# Tuning a nanobody against a KaiA C-terminal domain-containing protein

The target was a KaiA C-terminal domain-containing protein from the Bacteroidota/Chlorobiota group, possibly just one domain of it. The site spanned helix, strand and loop residues, mixing acidic side chains with aromatic and aliphatic ones.

Target sequence: MTDYRYILSDLKKHLQNKYGNSIKDVILFGSRARGDSMEFSDYDILIVLNTNYSWRDEDKILDLCYDIDLKYNILIDAHLISKNELNTIRGRQPVFINAIKSGIYA

Starting binder, a 118-residue nanobody: ELQLVESGGGLVQAGGSLTVSCAASGFFSGSDTDHWSRQAPGKERELVATINRGGRAYYADTVKGRFTISRDNAKNTLYLQMNSLKPEDTAMYYCARHVRGGNTYLYWGQGTQVTVSG

Co-folded model of the target and the binder:
Amino acid sequence: MTDYRYILSDLKKHLQNKYGNSIKDVILFGSRARGDSMEFSDYDILIVLNTNYSWRDEDKILDLCYDIDLKYNILIDAHLISKNELNTIRGRQPVFINAIKSGIYA
Amino acid sequence: ELQLVESGGGLVQAGGSLTVSCAASGFFSGSDTDHWSRQAPGKERELVATINRGGRAYYADTVKGRFTISRDNAKNTLYLQMNSLKPEDTAMYYCARHVRGGNTYLYWGQGTQVTVSG
């Protein structure tokens, strides 16, 4: 079984190959980060961007995640948020706060 | 709550074709990415195919060229067309959906059995 740390590093590198320094953080959270996942649980991943992004950027980032899904035989449940959104109502949702506070960073 | 129900499985001879379907019902809040996975007895679940929000399909090497994932958004139904079936394709086939819209979740169906006899 490939270590999730290698998967996270590979995902971040794969995203940075397309988006460069716009990719700030790639954070694993949820059951995989807590160590209580079932065998077929998805990988809850928060992708924090340094820049604002469009729905087209989101679609492209999700497509890049599918490359990792197939490479490692996993399912990534990807969530995107920009640095600017962190202090908005969206960024104050528990899912984002918990991922940033307690997640495993690539 | 989103519910996924697979159907269309059965017994088919090697070289044959079969289409399995996945009907989705319940609440939807955004665009979805859908997957088919399979699990043979004694083996780990294998991701077979993915179709993204825009309709682009991705396949595992073991099925590429033989299987086709498609989606009918009007009927809220996901399909897997399986051609040139081999005994190695024998498995329980599961659909899964990622639902976006603030609370992205992965939902799984209960599976439909496909058995390929030589």
């Amino acid at each position: 079984m490939t270590d999730y740390r290698y998967i996270l590093s590979d995902l971040k590198k794969h995203l940075q190959n397309k988006y460069g320094n716009s990719i700030k953080d790639v954070i694993l959270f949820g059951s995989r980060a807590r160590g209580d996942s079932m065998e077929f649980s998805d990988y809850d991943i928060l992708i924090v961007l340094n820049t604002n992004y469009s729905w087209r950027d989101e679609d492209k980032i999700l497509d890049l995640c599918y490359d990792i899904d197939l490479k490692y035989n996993i399912l990534i449940d990807a969530h995107l948020i920009s640095k600017n959104e962190l202090n908005t109502i969206r960024g104050r949702q528990p899912v984002f706060i918990n991922a940033i506070k307690s997640g495993i960073y690539a | 709550e989103l519910q996924l129900v697979e159907s269309g499985g059965g017994l088919v001879q090697a070289g044959g074709s079969l289409t399995v379907s996945c009907a989705a019902s319940g609440f939807f809040s955004g665009s979805d990415t859908d997957h088919w996975s399979r699990q043979a007895p004694g083996k780990e679940r294998e991701l077979v195919a993915t179709i993204n929000r825009g309709g682009r399909a991705y396949y595992a090497d073991t099925v590429k060229g033989r299987f086709t994932i498609s989606r009918d958004n009007a009927k809220n139904t996901l399909y897997l067309q399986m051609n040139s079936l081999k005994p190695e394709d024998t498995a329980m086939y599961y659909c899964a959906r990622h639902v976006r819209g603030g609370n992205t979740y992965l939902y799984w169906g209960q599976g439909t059995q496909v058995t390929v006899s030589g």

Every structure and binding effect described here was computed rather than measured. Each step mutated the parent sequence, meaning the best design up to that point, and was compared with it. Residues are numbered sequentially along each chain, not by an antibody scheme.

Step 1. T104Y replaced a threonine in the binder's CDR3 loop, whose contacts were unknown because the starting design could not be placed reliably on the target. Predicted binding with T104Y held about level. The variant had no dependable placement either, and the parent sequence was kept.

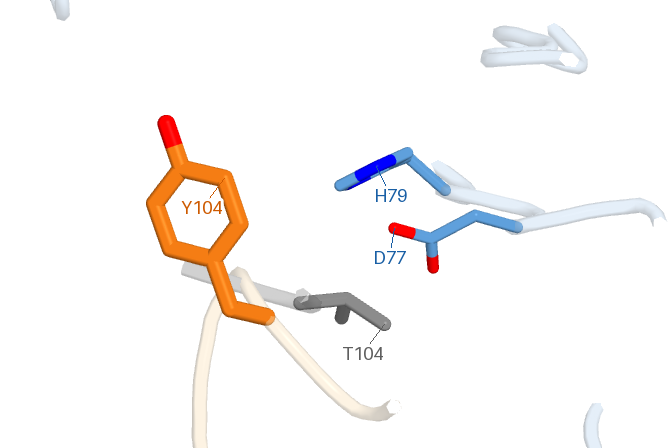
T104Y is shown with target Asp77 and His79, with the old side chain in gray, the new one in orange and target residues in blue. Throughout, dashed lines are the polar contacts of just the one model drawn; the discussion ignores those that don't recur across predictions.

Step 2. Y58F removed the hydroxyl from Tyr58 in the binder's CDR2, whose contacts were likewise unknown. This binder was predicted to bind far more avidly than the parent sequence, and took its place. A credible complex emerged, with Phe58 resting against Asp63, Tyr66 and Leu70 on a target helix. A plain ring may have suited this partly hydrophobic patch because it avoided the cost of burying a polar hydroxyl.

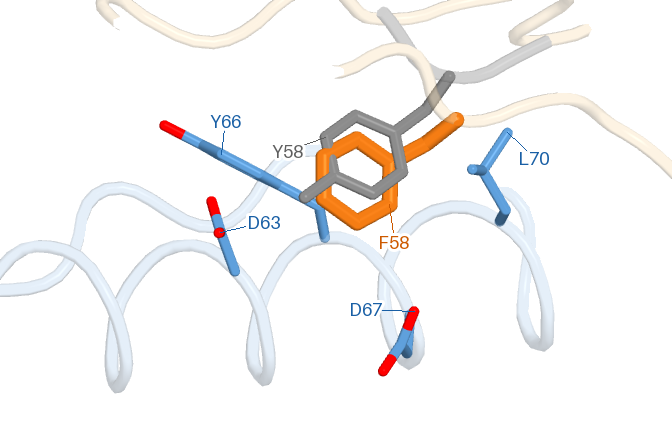
Y58F is shown with target Asp63, Tyr66, Asp67 and Leu70.

Step 3. R56M+F58N changed binder Arg56, which formed a salt bridge with target Asp63, and the Phe58 ring lying on the same helix. Expected binding was far weaker than the parent sequence's. The variant no longer settled into a reliable position. Losing a charge pair and a packing surface together was the likely cause, though this step could not separate them.

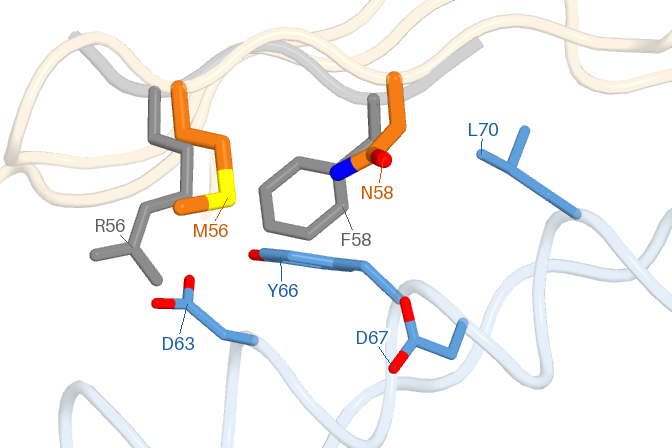
R56M+F58N is shown with target Asp63, Tyr66, Asp67 and Leu70.

Step 4. G102D+T104S altered the binder's CDR3, where Gly102 had no lasting contact and Thr104 both touched and hydrogen-bonded to target Asp77. The pair was predicted to make the nanobody bind better and was carried forward. Asp102 formed a salt bridge with target Arg90, Ser104 kept the hydrogen bond, and binder His98 gained packing and a hydrogen bond with Asp77. The new charge pair, extra room around Asp77, or both could have helped.

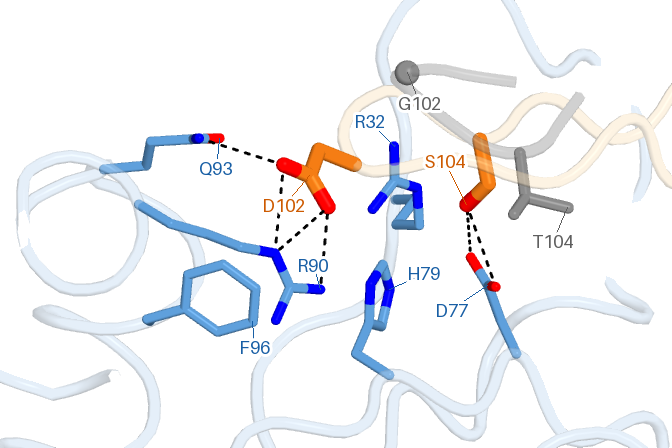
G102D+T104S is shown with target residues including Asp77, His79 and Arg90.

Step 5. F58N alone replaced the binder ring that lay against target Asp63, Tyr66 and Leu70. The modelled grip loosened greatly. Asn58 still touched Leu70 and hydrogen-bonded to target Asp67, but neither it nor binder Asn52 packed against Tyr66. A hydrogen bond apparently could not repay the loss of a broad nonpolar surface.

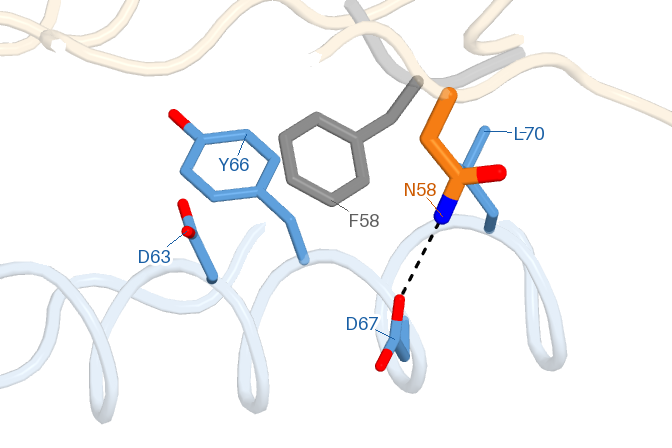
F58N is shown with target Asp63, Tyr66, Asp67 and Leu70.

Step 6. N52I+S104E changed binder Asn52, which hydrogen-bonded to target Asp63 and leaned on Tyr66, and binder Ser104, which hydrogen-bonded to target Asp77. Predicted binding worsened sharply, and no trustworthy complex remained. Glutamate may have been repelled by Asp77, or the branched isoleucine may have fitted poorly against the helix.

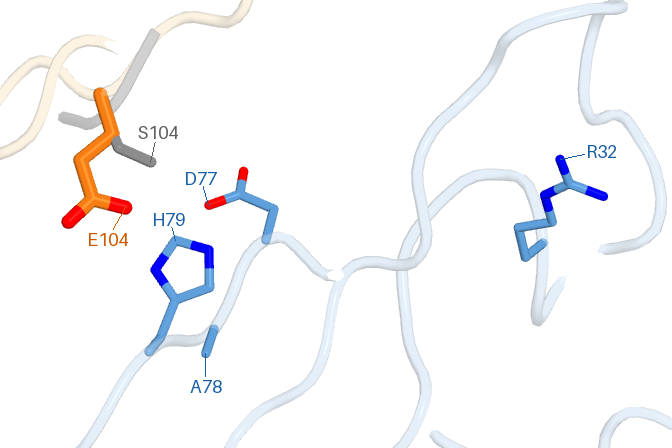
S104E is shown with target Arg32, Asp77, Ala78 and His79.

Step 7. R56K+H98A altered the binder's Arg56, paired with target Asp63, and its His98, which touched and hydrogen-bonded to target Asp77. The variant was expected to bind less avidly than the parent sequence. Lys56 only grazed Asp63 despite keeping the positive charge, and Ala98 made no persistent contact. Weaker engagement of either aspartate could have explained the decline.

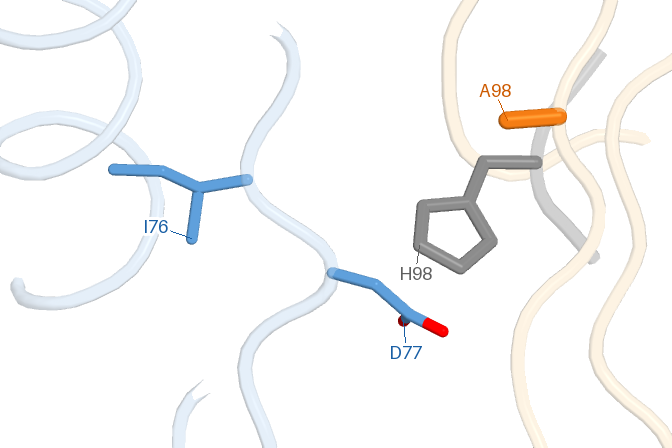
H98A is shown with target Ile76 and Asp77.

Step 8. Y59L+D102F replaced binder Tyr59, which just brushed target Leu70, and binder Asp102, the partner of target Arg90. Computed binding was weaker than the parent sequence's. Leu59 stayed marginal, Phe102 traded the salt bridge for packing against target Gln93, and binder Phe58 lost contact with Leu70. The cost may have come from that trade or from the disturbance at the helix.

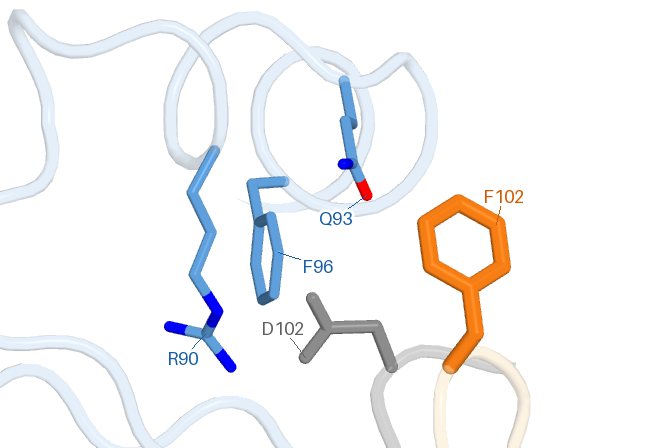
D102F is shown with target Arg90, Gln93 and Phe96.

Step 9. R56H changed only the binder arginine that bridged to target Asp63. In the prediction, it made the nanobody bind worse. His56 found no stable partner, binder Phe58 came off target Leu70, and binder Arg100 lost a hydrogen bond to the backbone of target Ala78. Histidine, shorter and mostly neutral, probably lacked the reach and charge to stand in for arginine.

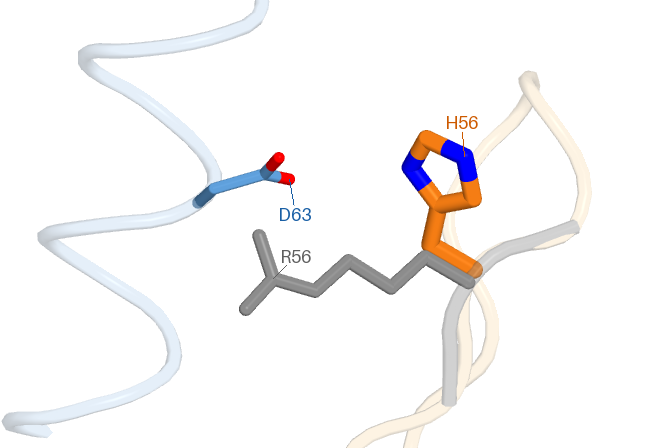
R56H is shown with target Asp63.

Step 10. N52R+S104R put arginines in place of binder Asn52, which contacted target Asp63 and Tyr66, and binder Ser104, which hydrogen-bonded to target Asp77. The predicted grip became far looser, and the binder could not be positioned with confidence. Positive charge might seem a good match for these aspartates, but one or both positions probably lacked room for so long a side chain.

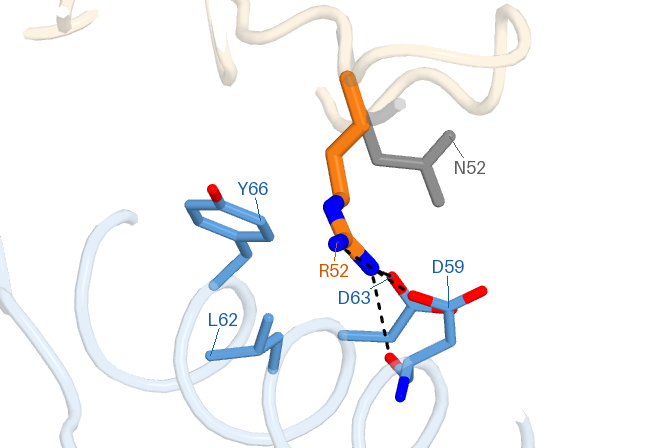
N52R is shown with target Asp59, Leu62, Asp63 and Tyr66.

Step 11. H35K replaced a histidine in the binder's CDR1 that sat against target Leu75. Modelled binding worsened greatly. With no reliable complex there were no new contacts to inspect, but burying a charged amine beside a leucine would plausibly have been costly.

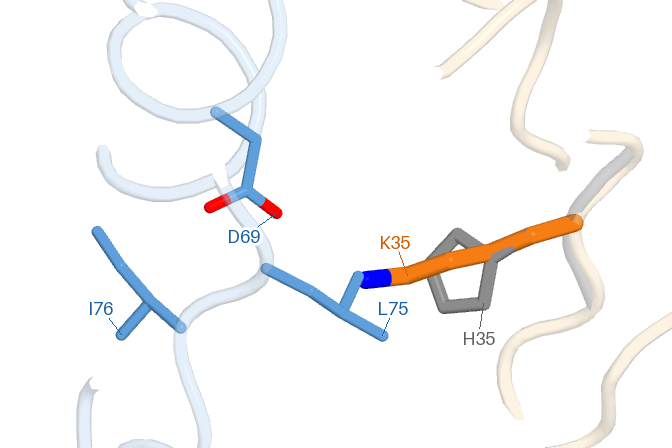
H35K, laid onto the earlier design's pose, is shown with target Asp69, Leu75 and Ile76.

Step 12. R53Y+F58R changed binder Arg53, which formed a salt bridge with target Asp59, and binder Phe58, which covered target Asp63, Tyr66 and Leu70. This binder was predicted to bind far less avidly than the parent sequence. Tyr53 lay against target Trp55, while Arg58 still met Asp63 and Leu70 and paired with target Asp67. These contacts apparently did not make up for losing the Asp59 bridge and the ring on Tyr66.

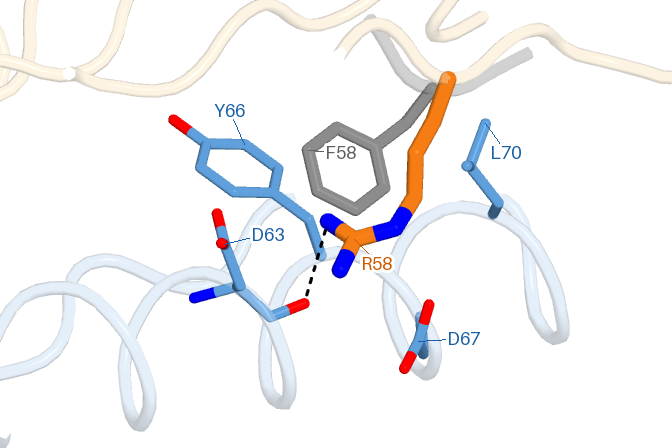
F58R is shown with target Asp63, Tyr66, Asp67 and Leu70.

Step 13. F58P+Y59K replaced the same helix-facing binder ring and its neighbor Tyr59, which scarcely reached target Leu70. Expected binding was far weaker than the parent sequence's. Pro58 packed only against Leu70, and Lys59 remained peripheral. Binder Asn52 shifted its packing from target Tyr66 to Asp63, binder Arg56 gained a bridge to target Asp67, and binder His98 let go of target Asp77. Losing the ring, perhaps along with proline's backbone constraint, seemed to rearrange the interface.

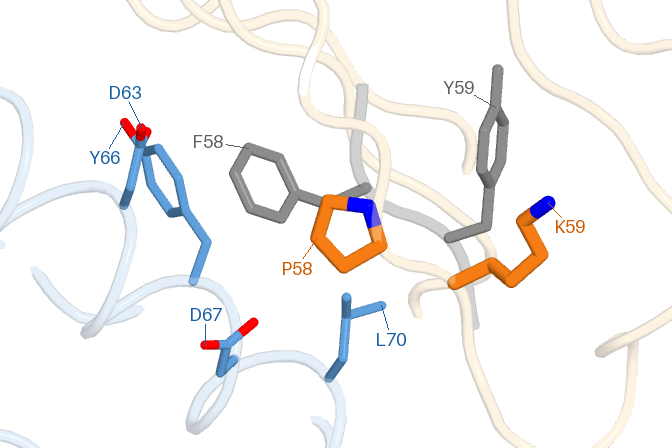
F58P+Y59K is shown with target Asp63, Tyr66, Asp67 and Leu70.

Step 14. N52S+H98R changed binder Asn52, which contacted target Asp63 and Tyr66, and binder His98, which engaged target Asp77. The pair made for better predicted binding, and the variant became the parent sequence. Arg98 formed salt bridges with target Asp42 and Asp77, while Ser52 kept the Tyr66 contact without the hydrogen bond to Asp63. Binder Arg56 gained packing against Asp63, and binder Asp102 lost its bridge to target Arg90. The new charge pairs were a plausible source of the gain, although neither mutation was tried alone.

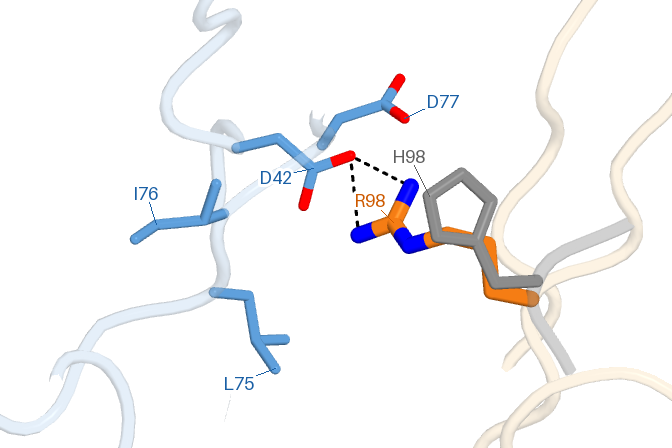
H98R is shown with target Asp42, Leu75, Ile76 and Asp77.

Step 15. R53K+R98N altered binder Arg53, which lay on target Trp55 and paired with Asp59, and binder Arg98, which bridged target Asp42 and Asp77. The computed grip loosened sharply. Lys53 kept its salt bridge but lost Trp55, Asn98 only skimmed target Asp42, Ile76 and Asp77, and binder Phe58 lost target Leu70. The short, neutral asparagine probably served the acidic patch poorly, though lysine may have added to the cost.

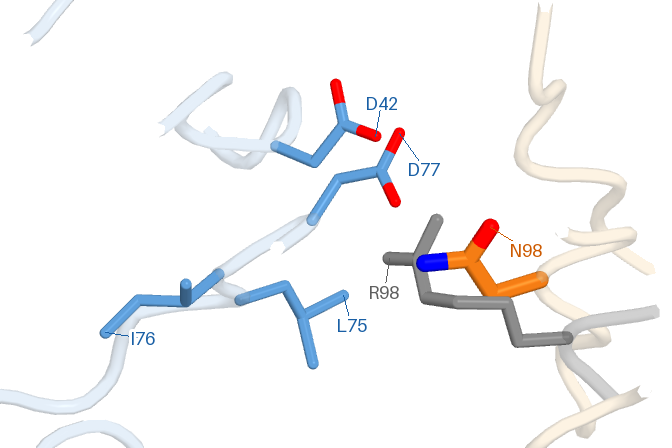
R98N is shown with target Asp42, Leu75, Ile76 and Asp77.

Step 16. R53Y+F58D replaced the binder arginine on target Trp55 and Asp59, and the binder ring on target Asp63, Tyr66 and Leu70. Predicted binding worsened greatly. Tyr53 hardly reached Asp59, and Asp58 kept the Leu70 contact but sat close to target Asp67. Repulsion between the carboxylates likely compounded the lost packing and salt bridge.

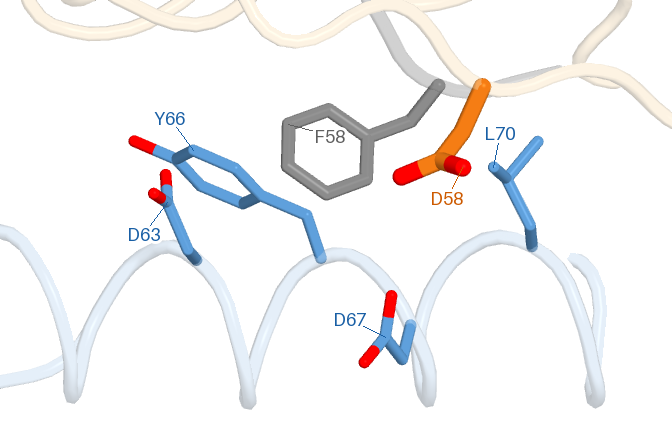
F58D is shown with target Asp63, Tyr66, Asp67 and Leu70.

Step 17. G30D+S31N changed Gly30 and Ser31 in the binder's CDR1, neither in regular contact with the target. The variant was expected to bind about as avidly as the parent sequence, which was kept. The new residues also stayed off the interface, probably explaining the tolerance. Binder Arg53 gained a hydrogen bond to the backbone of target Trp55 and packing against Asp59, without evident benefit.

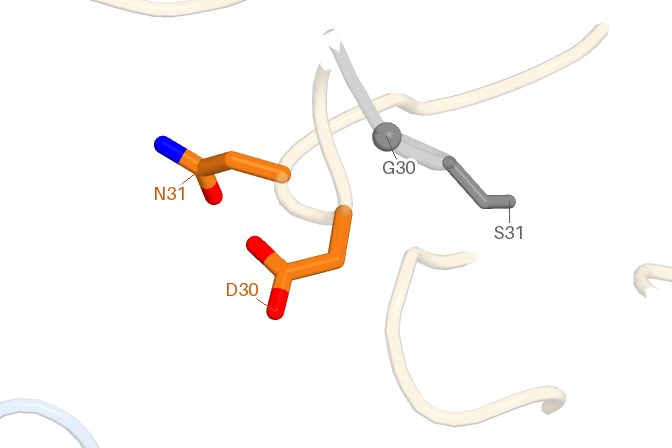
G30D+S31N is shown with no target residue close enough to draw.

Step 18. H35Y+R98Q replaced binder His35, which rested on target Leu75, and binder Arg98, the partner of target Asp42 and Asp77. Modelled binding was far weaker than the parent sequence's. Tyr35 kept the Leu75 contact and binder Leu106 joined it, but Gln98 only brushed target Asp42, Ile76 and Asp77, and binder Phe58 lost target Leu70. As in step 15, the missing salt bridges were a likely cause, though an effect of tyrosine could not be excluded.

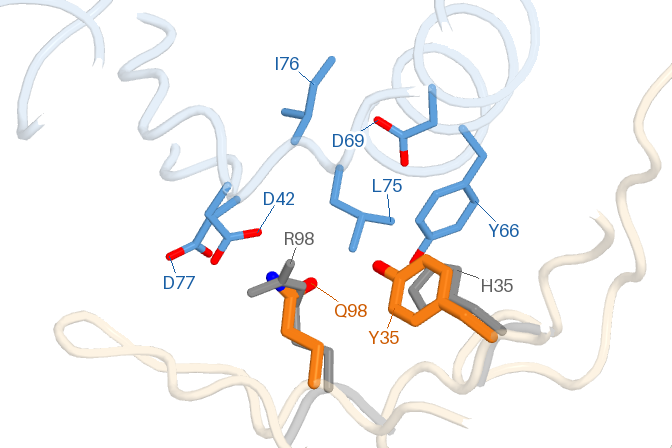
H35Y+R98Q is shown with target residues including Asp42, Leu75, Ile76 and Asp77.

The best design overall came from step 14 and carried N52S+Y58F+H98R+G102D+T104S. It was predicted to bind far better than the starting nanobody, with a confidently modelled interface.

Final sequence: ELQLVESGGGLVQAGGSLTVSCAASGFFSGSDTDHWSRQAPGKERELVATISRGGRAFYADTVKGRFTISRDNAKNTLYLQMNSLKPEDTAMYYCARRVRGDNSYLYWGQGTQVTVSG

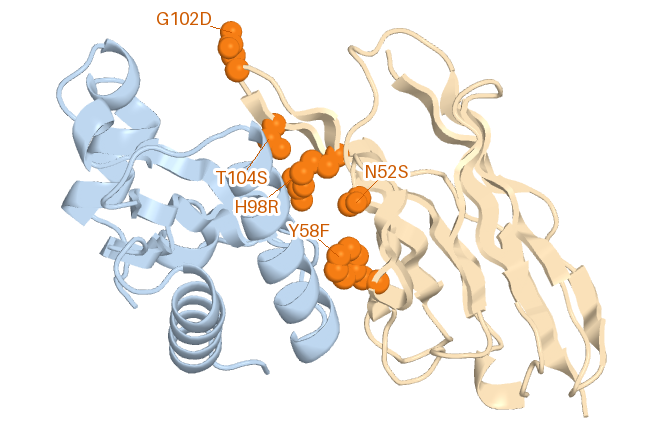
The whole final complex is shown with the target in pale blue, the binder in pale orange and side chains that differ from the start as orange spheres.

Taken together, the predictions favored a binder that covered the target's hydrophobic patches and reached the surrounding aspartates with arginines. The clearest preference was for phenylalanine at binder position 58, against target Asp63, Tyr66 and Leu70. Tyrosine and asparagine were far worse in direct comparisons, as were double mutants carrying arginine, proline or aspartate there. The favored arginines sat at binder position 53 for target Trp55 and Asp59, position 56 for target Asp63, and position 98 for target Asp42 and Asp77. Of these, only position 56 was tested alone.

Small polar binder residues filled in around them, with Thr33, Thr50 and Ser52 on target Tyr66, and Ser104 hydrogen-bonding to target Asp77. Binder His35 and Trp108 covered target Leu75, and binder Arg100 lay on target Leu62. The framework residues Arg45 and Leu47, never varied, made backbone hydrogen bonds to target Asn73 and packed against nearby side chains.

The predictions argued against swapping those three favored arginines for shorter or neutral residues, against lysine at binder position 35 and, on the evidence of paired mutations, against bulkier side chains at 52 and 104. Even on this acidic site, positive charge appeared to help only where the side chain had both room to fit and a carboxylate within reach.